User: The target is a ribonuclease H family protein from Pseudomonadaceae.

Target sequence: MENPRQYTIYVDGACTNNGKASALAGWGAILRNSKGEERELAGPVPKHDPQTNIRAELLAFVLAVEWFKQPSTMDVYTDNEMVAKGYSEWMDGWIAKGWRGSKGPVAHSDLWRRVQAMREVHTIRVHWVRGHSGVVDTERADRLAGLGAQGQMISRKVAAPVADAT

Starting minibinder: SDDDLDEIFSLLEEDEAREVIEKMSEKEREEFIELASKMVDAEEDPETREALRKLLNKDSPPSLFALYILLKRYYQVLEKFLSSIKKARQ

The two are predicted to dock like this:
């Protein structure tokens, strides 16, 4: 059975001078279809946004899933535990409470609301990757995010790897 | 391509559209739905058209924002409509 709208997605963020006024953050993503064909995406975190690792990581997730124009099934891999648990465990609670916590709005609720919108049309599963099993693709996403932090804006196709064949 | 790059950068600015959609009056929402319904009817892919109809019928701020994102070929018309709402509130 063919799965023409099934994708594997790797996302990451990068931040230079984290915690300082000079911090610059960027986001990166790799979108892979069932045939192994890939698209690489990257860009800066907007200058008026918080320039933090957490903002970049979540923005990478949001922009990656918003890229698709048709209902799709997506497995999203992140090394950020808060992004994975936010999506898988906490978001329904945030929605039920009107996106408010005891200290005001849920952090980054603007981005989480965009995730909620995308959940309405896509089937999204988020996986927390820890250790080396996803290292190559998360490292690629990290390098893309680093380019984004430098101000580069990337959207490009990458050919599928040639299979070991005759 | 340059078309794909432009599309990504329009998504970076979508939070303003989401906020306008969340704050639409009942009359503004009905007008948005009327515009979007014509675009949904014009969608050629049956699976996509069915998903768009579900979003339209649910008629919630998240579903209307998702609808806006998915109707990219009609983006300019919807963007202009949302911009007129934003301008009227300034």
């Amino acid at each position: 059975m063919e799965n023409p709208r099934q994708y594997t997605i790797y996302v990451d963020g990068a931040c230079t001078n984290n915690g300082k006024a000079s911090a610059l953050a960027g986001w990166g993503a790799i979108l892979r279809n069932s045939k192994g064909e890939e698209r690489e995406l990257a860009g800066p975190v907007p200058k008026h946004d918080p320039q933090t690792n957490i903002r970049a990581e979540l923005l990478a997730f949001v922009l990656a899933v918003e890229w698709f124009k048709q209902p799709s099934t997506m497995d999203v891999y992140t090394d950020n535990e808060m992004v994975a648990k936010g999506y898988s465990e906490w978001m329904d609670g945030w929605i039920a409470k009107g996106w408010r916590g005891s200290k005001g709005p849920v952090a980054h609720s603007d981005l989480w609301r965009r995730v909620q919108a995308m959940r309405e049309v896509h089937t999204i599963r988020v996986h927390w990757v820890r250790g080396h099993s996803g290292v190559v693709d998360t490292e690629r996403a990290d390098r893309l995010a680093g380019l984004g932090a430098q101000g580069q804006m990337i959207s490009r196709k990458v050919a599928a790897p040639v299979a070991d064949a005759t | 391509s340059d078309d794909d790059l432009d599309e990504i950068f329009s998504l970076l600015e979508e939070d303003e559209a989401r906020e306008v959609i969340e704050k639409m009056s009942e009359k503004e929402r009905e007008e948005f739905i009327e515009l979007a319904s014509k675009m949904v009817d014009a969608e050629e892919d049956p699976e996509t058209r069915e998903a768009l109809r579900k979003l339209l019928n649910k008629d919630s701020p998240p579903s209307l924002f998702a609808l806006y994102i998915l109707l990219k070929r009609y983006y300019q018309v919807l963007e202009k409509f949302l911009s007129s709402i934003k301008k009227a509130r300034q």

Advisor: All structures and outcomes here are computed predictions, untested by experiment.

User: L11P/L70I would impair predicted recognition of the target. True?

Advisor: True, predicted recognition is severely impaired. Binder Leu11 packs against target Glu66 and hydrogen-bonds to Arg114 through the backbone, while binder Leu70 meets target Lys69 and Val121. The candidate has no reliable placement. Proline and beta-branched isoleucine may both strain their helices.

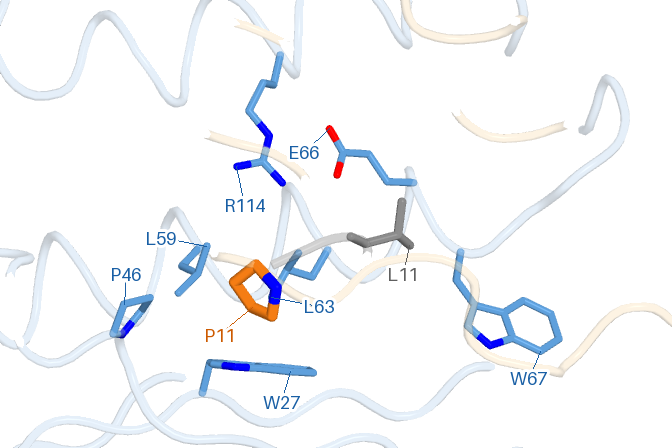
L11P overlaid on the earlier pose near target Glu66 and Arg114, with the old side chain gray, the new orange and the target blue. In every panel, a dashed line is a polar contact in that particular model; only those that persist from model to model count as bonds in the text.

User: What is your best estimate: does R18K/P62N strengthen, weaken or preserve binding?

Advisor: Weakens it greatly, by this estimate. Binder Arg18 lies against the similarly charged target Arg113, and binder Pro62 against target Gln116 and Ala117. The model now finds no convincing arrangement. Lysine keeps the possible repulsion, while asparagine makes a nonpolar contact polar.

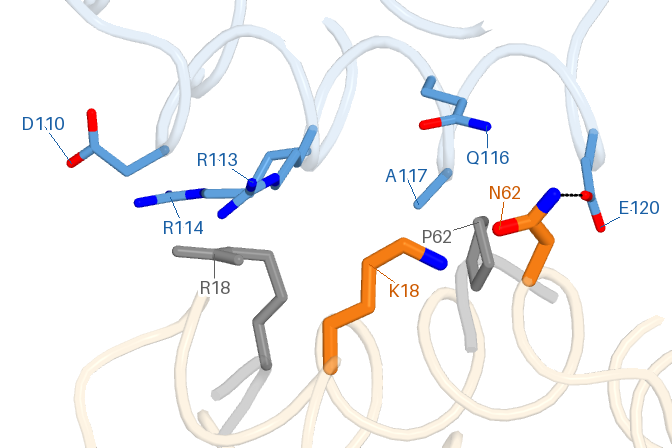
R18K/P62N near target Arg113, Gln116 and Ala117.

User: What would you expect from A66F/K72N?

Advisor: Expect much weaker binding, with no dependable pose. Binder Ala66 sits against target Ala117, where phenylalanine may be too bulky. Binder Lys72 has no lasting target contact, though its replacement could still matter.

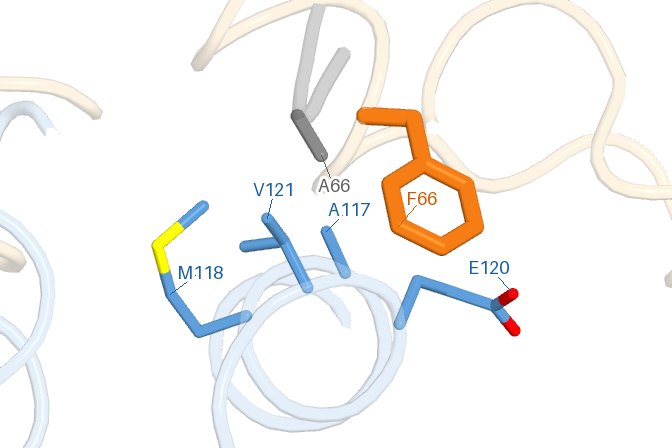
A66F overlaid on the earlier pose near target Ala117.

User: Does I8L/P62A make the modelled binder stickier?

Advisor: No, less sticky in the model, and its placement becomes uncertain. Binder Ile8 nestles among target Trp27, Leu41 and Trp67. Leucine is similarly greasy but differently shaped, and alanine offers less surface than binder Pro62. Either could loosen the fit.

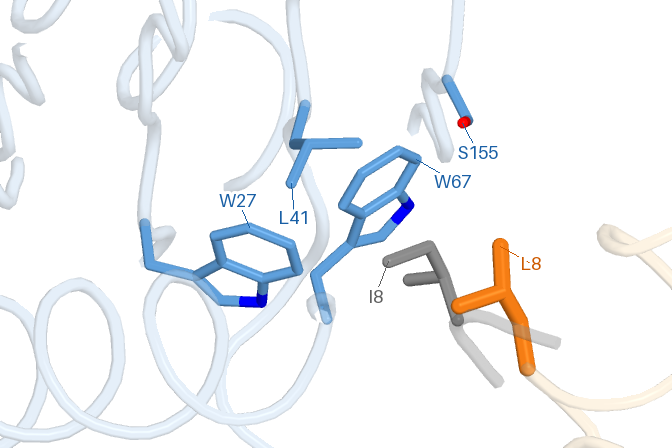
I8L overlaid on the earlier pose near target Trp27, Leu41 and Trp67.

User: L12G/I69T would impair predicted recognition. True?

Advisor: True, the prediction is far poorer, without a settled pose. Binder Leu12 and Ile69 cover target Leu63 and Met118, respectively. Both mutations remove hydrophobic surface, and glycine may also destabilize the first helix.

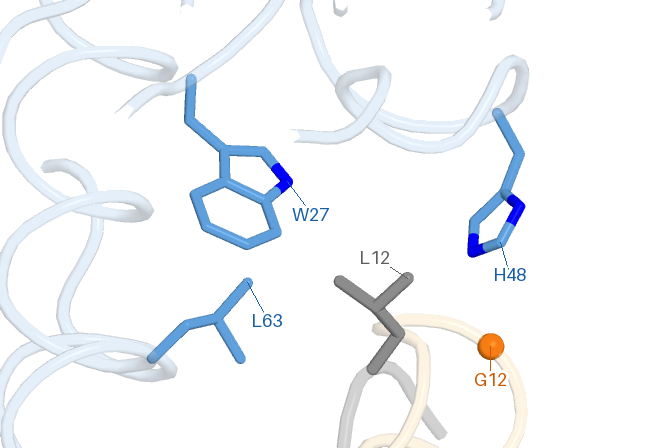
L12G overlaid on the earlier pose near target Leu63.

User: Would you estimate that I8A/F65W strengthens, weakens or preserves binding?

Advisor: Weakens it sharply, by this estimate, and no trustworthy complex emerges. Alanine probably underfills the hydrophobic site of binder Ile8. Tryptophan may crowd the spot where binder Phe65 meets target Arg114 and Ala117.

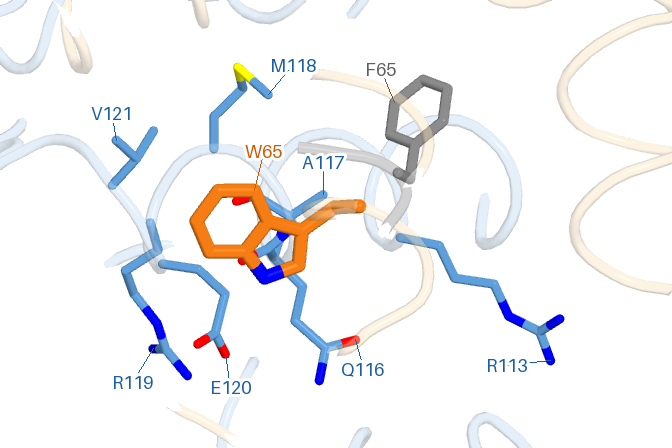
F65W overlaid on the earlier pose near target Ala117 and Met118.

User: What should I expect with E47Q/I69F?

Advisor: Much weaker binding, likely, with the docking unresolved. Glutamine cannot keep the salt bridge from binder Glu47 to target Arg5. Phenylalanine may fit against target Met118 less well than binder Ile69 does.

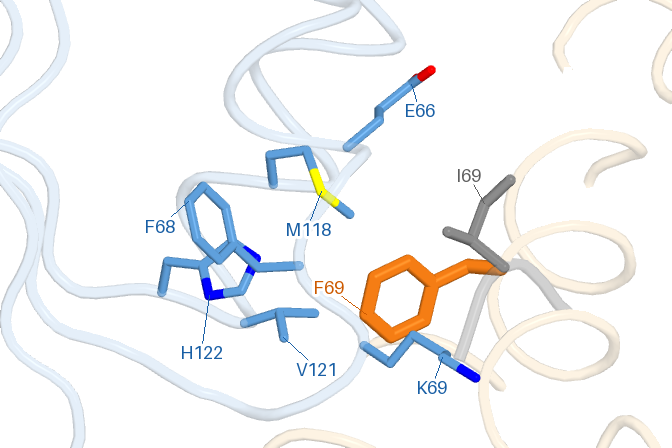
I69F near target Met118 and Val121.

User: Is L11N/L55R predicted to make the binder stickier?

Advisor: No, far less sticky in the prediction, with no clear pose. Binder Leu11 rests on target Glu66, and binder Leu55 on target Glu120 and Val121. Polar replacements may lose that packing, even though arginine could in principle pair with glutamate.

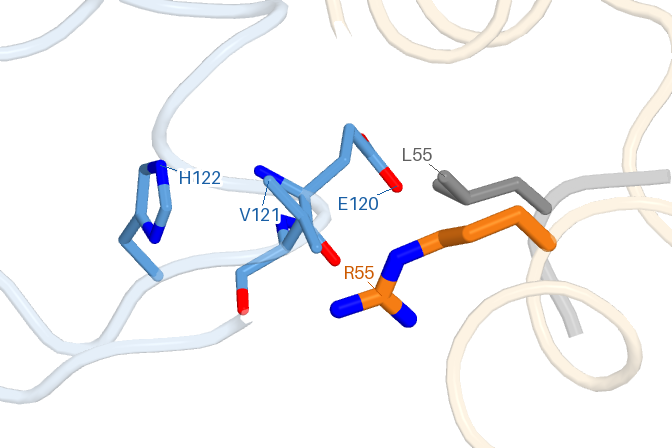
L55R overlaid on the earlier pose near target Glu120 and Val121.

User: L5Q/E22Q would impair predicted recognition. True?

Advisor: True, modelled recognition declines and the placement is doubtful. Binder Leu5 touches target Met153 and Ile154, while binder Glu22 forms a salt bridge with target Arg113. The glutamines sacrifice hydrophobicity at one site and charge at the other.

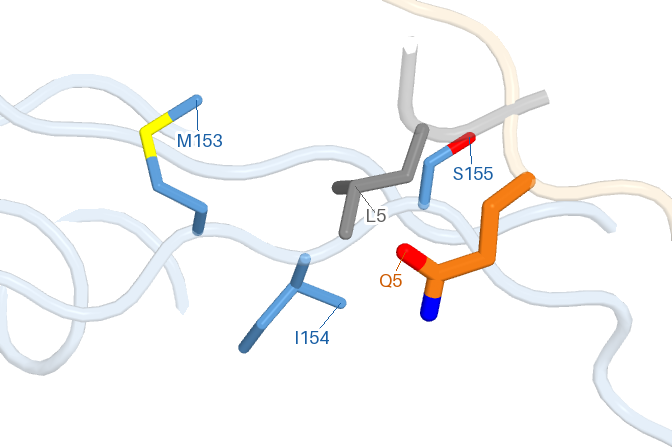
L5Q near target Met153, Ile154 and Ser155.

User: By your estimate, does F65Y/Y74N strengthen, weaken or preserve binding?

Advisor: Strengthens it greatly, by this estimate, so both mutations enter the running best, replacing the starting design. Binder Tyr65 keeps phenylalanine's packing on target Arg114 and Ala117, extends it to Glu66 and Met118, and hydrogen-bonds to Glu66 and Arg114. Binder Asn74 grazes target Lys69, where tyrosine had no steady contact. Elsewhere, binder Ile8 reaches target Ser155 and binder Leu12 reaches target Pro46. The added hydroxyl is a plausible cause, but neither mutation appears alone.

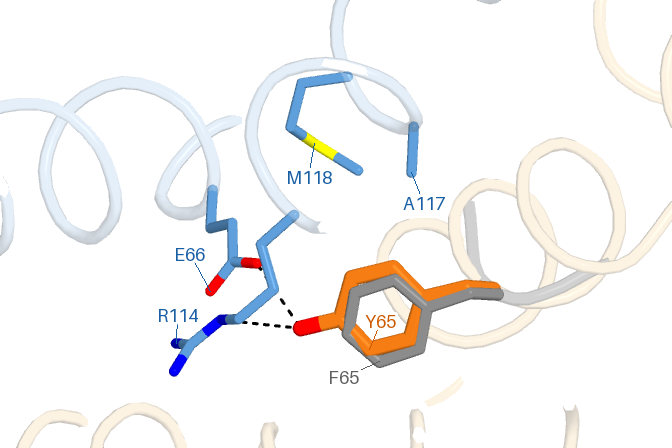
F65Y near target Glu66, Arg114, Ala117 and Met118.

User: What would you expect if R18Y/F81Y were added?

Advisor: Expect stronger binding, probably, and both join the running best. In that previous design, binder Arg18 touches target Asp110 and Arg113. Tyrosine keeps only the Arg113 packing, but sheds the like charge, which may help. Binder position 81 has no steady contact either way. Binder Asp15 and Asn74 gain hydrogen bonds to target His48 and Lys69, respectively, while binder Leu11 loses its backbone bond.

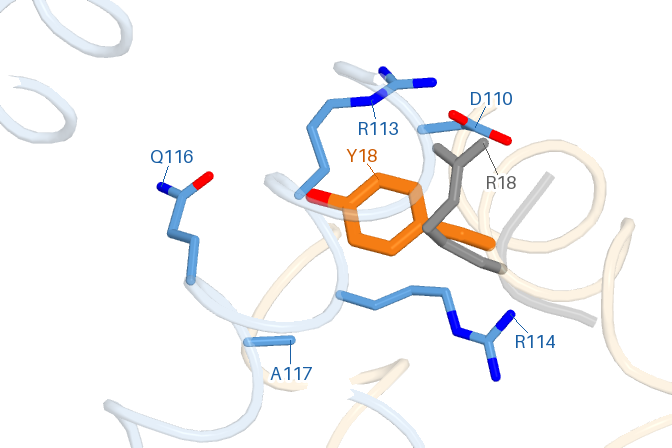
R18Y near target Asp110 and Arg113.

User: Does R73N/S84H make the modelled binder stickier?

Advisor: No, it is predicted to be less sticky than the running best. Binder Arg73 hydrogen-bonds to the backbone of target Glu66 and Trp67 and packs against Trp67 and Lys69. Asparagine, presumably too short, only brushes Lys69. Binder position 84 makes no steady contact, while binder Ile8 loses target Trp67.

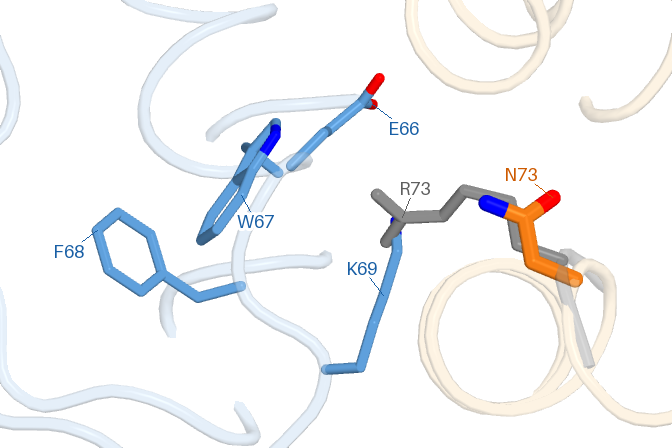
R73N near target Glu66, Trp67 and Lys69.

User: A51K/I85M would impair predicted recognition. True?

Advisor: True, predicted recognition drops steeply. Binder Lys51 touches target Pro71 just as alanine does, and binder position 85 has no steady contact either way, so local contacts don't explain the drop. Farther off, binder Glu7 and Ile8 lose their packing on target Trp67.

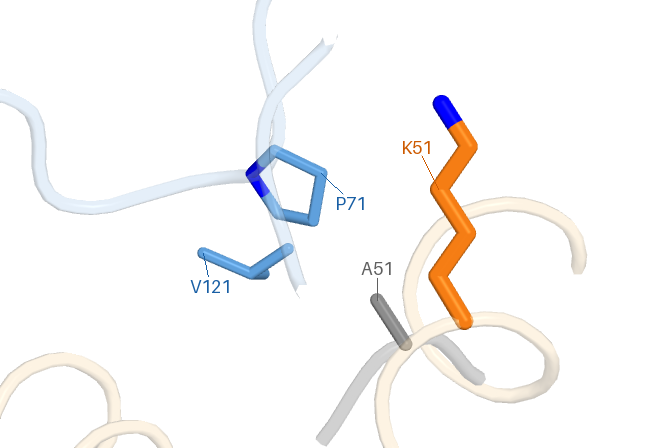
A51K near target Pro71 and Val121.

User: Your best estimate for L5I/Y65H: stronger, weaker or preserved binding?

Advisor: Far weaker, by this estimate, with no credible pose. Histidine is shorter than binder Tyr65 and may be unable to bridge target Glu66 and Arg114. Isoleucine could also disturb the fit of binder Leu5 along target Met153, Ile154 and Ser155.

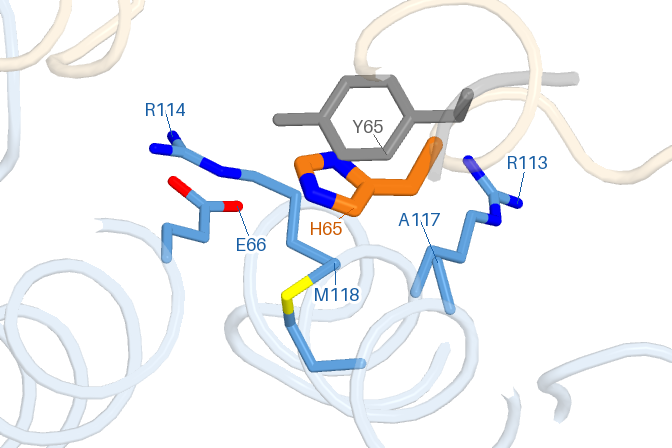
Y65H near target Glu66, Arg114 and Met118.

User: What would you expect from P62A/A66G?

Advisor: Expect weaker binding, likely. Binder Ala62 retains proline's contacts with target Gln116 and Ala117, but binder Gly66 only skims Ala117, Met118 and Val121. Losing the methyl group may loosen both packing and helix. Binder Leu70 gains target Gln70 and Pro71, while binder Asp15 loses its bond to target His48.

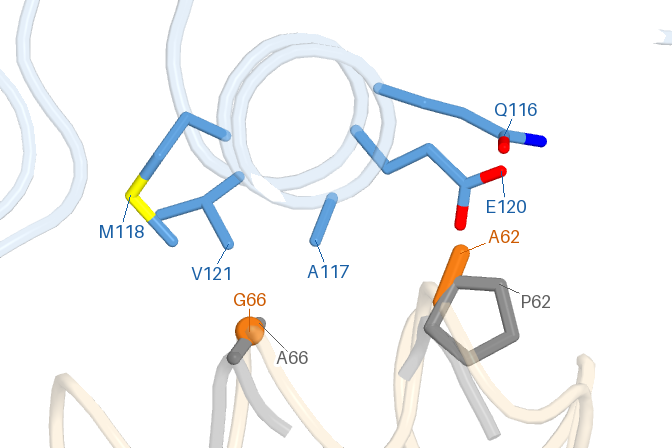
P62A/A66G near target Gln116, Ala117 and Val121.

User: Which design comes out best overall?

Advisor: The one carrying R18Y/F65Y/Y74N/F81Y, which is predicted to bind far better than the start, with a confidently modelled interface.

Final sequence: SDDDLDEIFSLLEEDEAYEVIEKMSEKEREEFIELASKMVDAEEDPETREALRKLLNKDSPPSLYALYILLKRNYQVLEKYLSSIKKARQ

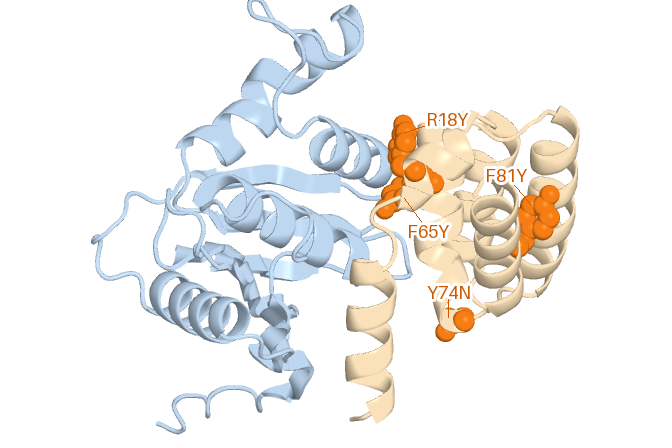
The final complex, target pale blue and binder pale orange, with side chains that differ from the start as orange spheres.

User: What does this target want from a binder?

Advisor: The predictions favor two main packing surfaces, though paired mutations leave individual contributions uncertain. In the binder's first helix, Leu5, Ile8, Phe9 and Leu12 supply hydrophobic cover for target Trp27, Leu41, Leu63, Trp67 and Met153. In its fifth helix, compact Pro62 and Ala66 fit against target Ala117, with Ile69 and Leu70 on target Met118 and Val121. Binder Tyr65 combines ring packing with hydrogen bonds to target Glu66 and Arg114, and long binder Arg73 reaches the target backbone.

Around these, the favored design has an uncharged ring at binder position 18 and Asn74 bonding to target Lys69. Its acidic residues 4, 7, 22 and 47 pair with target Arg39, Lys69, Arg113 and Arg5, respectively, and its Lys58 with target Glu120.

The predictions caution against proline or glycine within the contact helices, polar replacements for packing leucines, bulk at binder positions 51 and 66, tryptophan or histidine at 65, and neutralized salt bridges. Even swaps between leucine and isoleucine appear only in candidates with weaker predicted binding.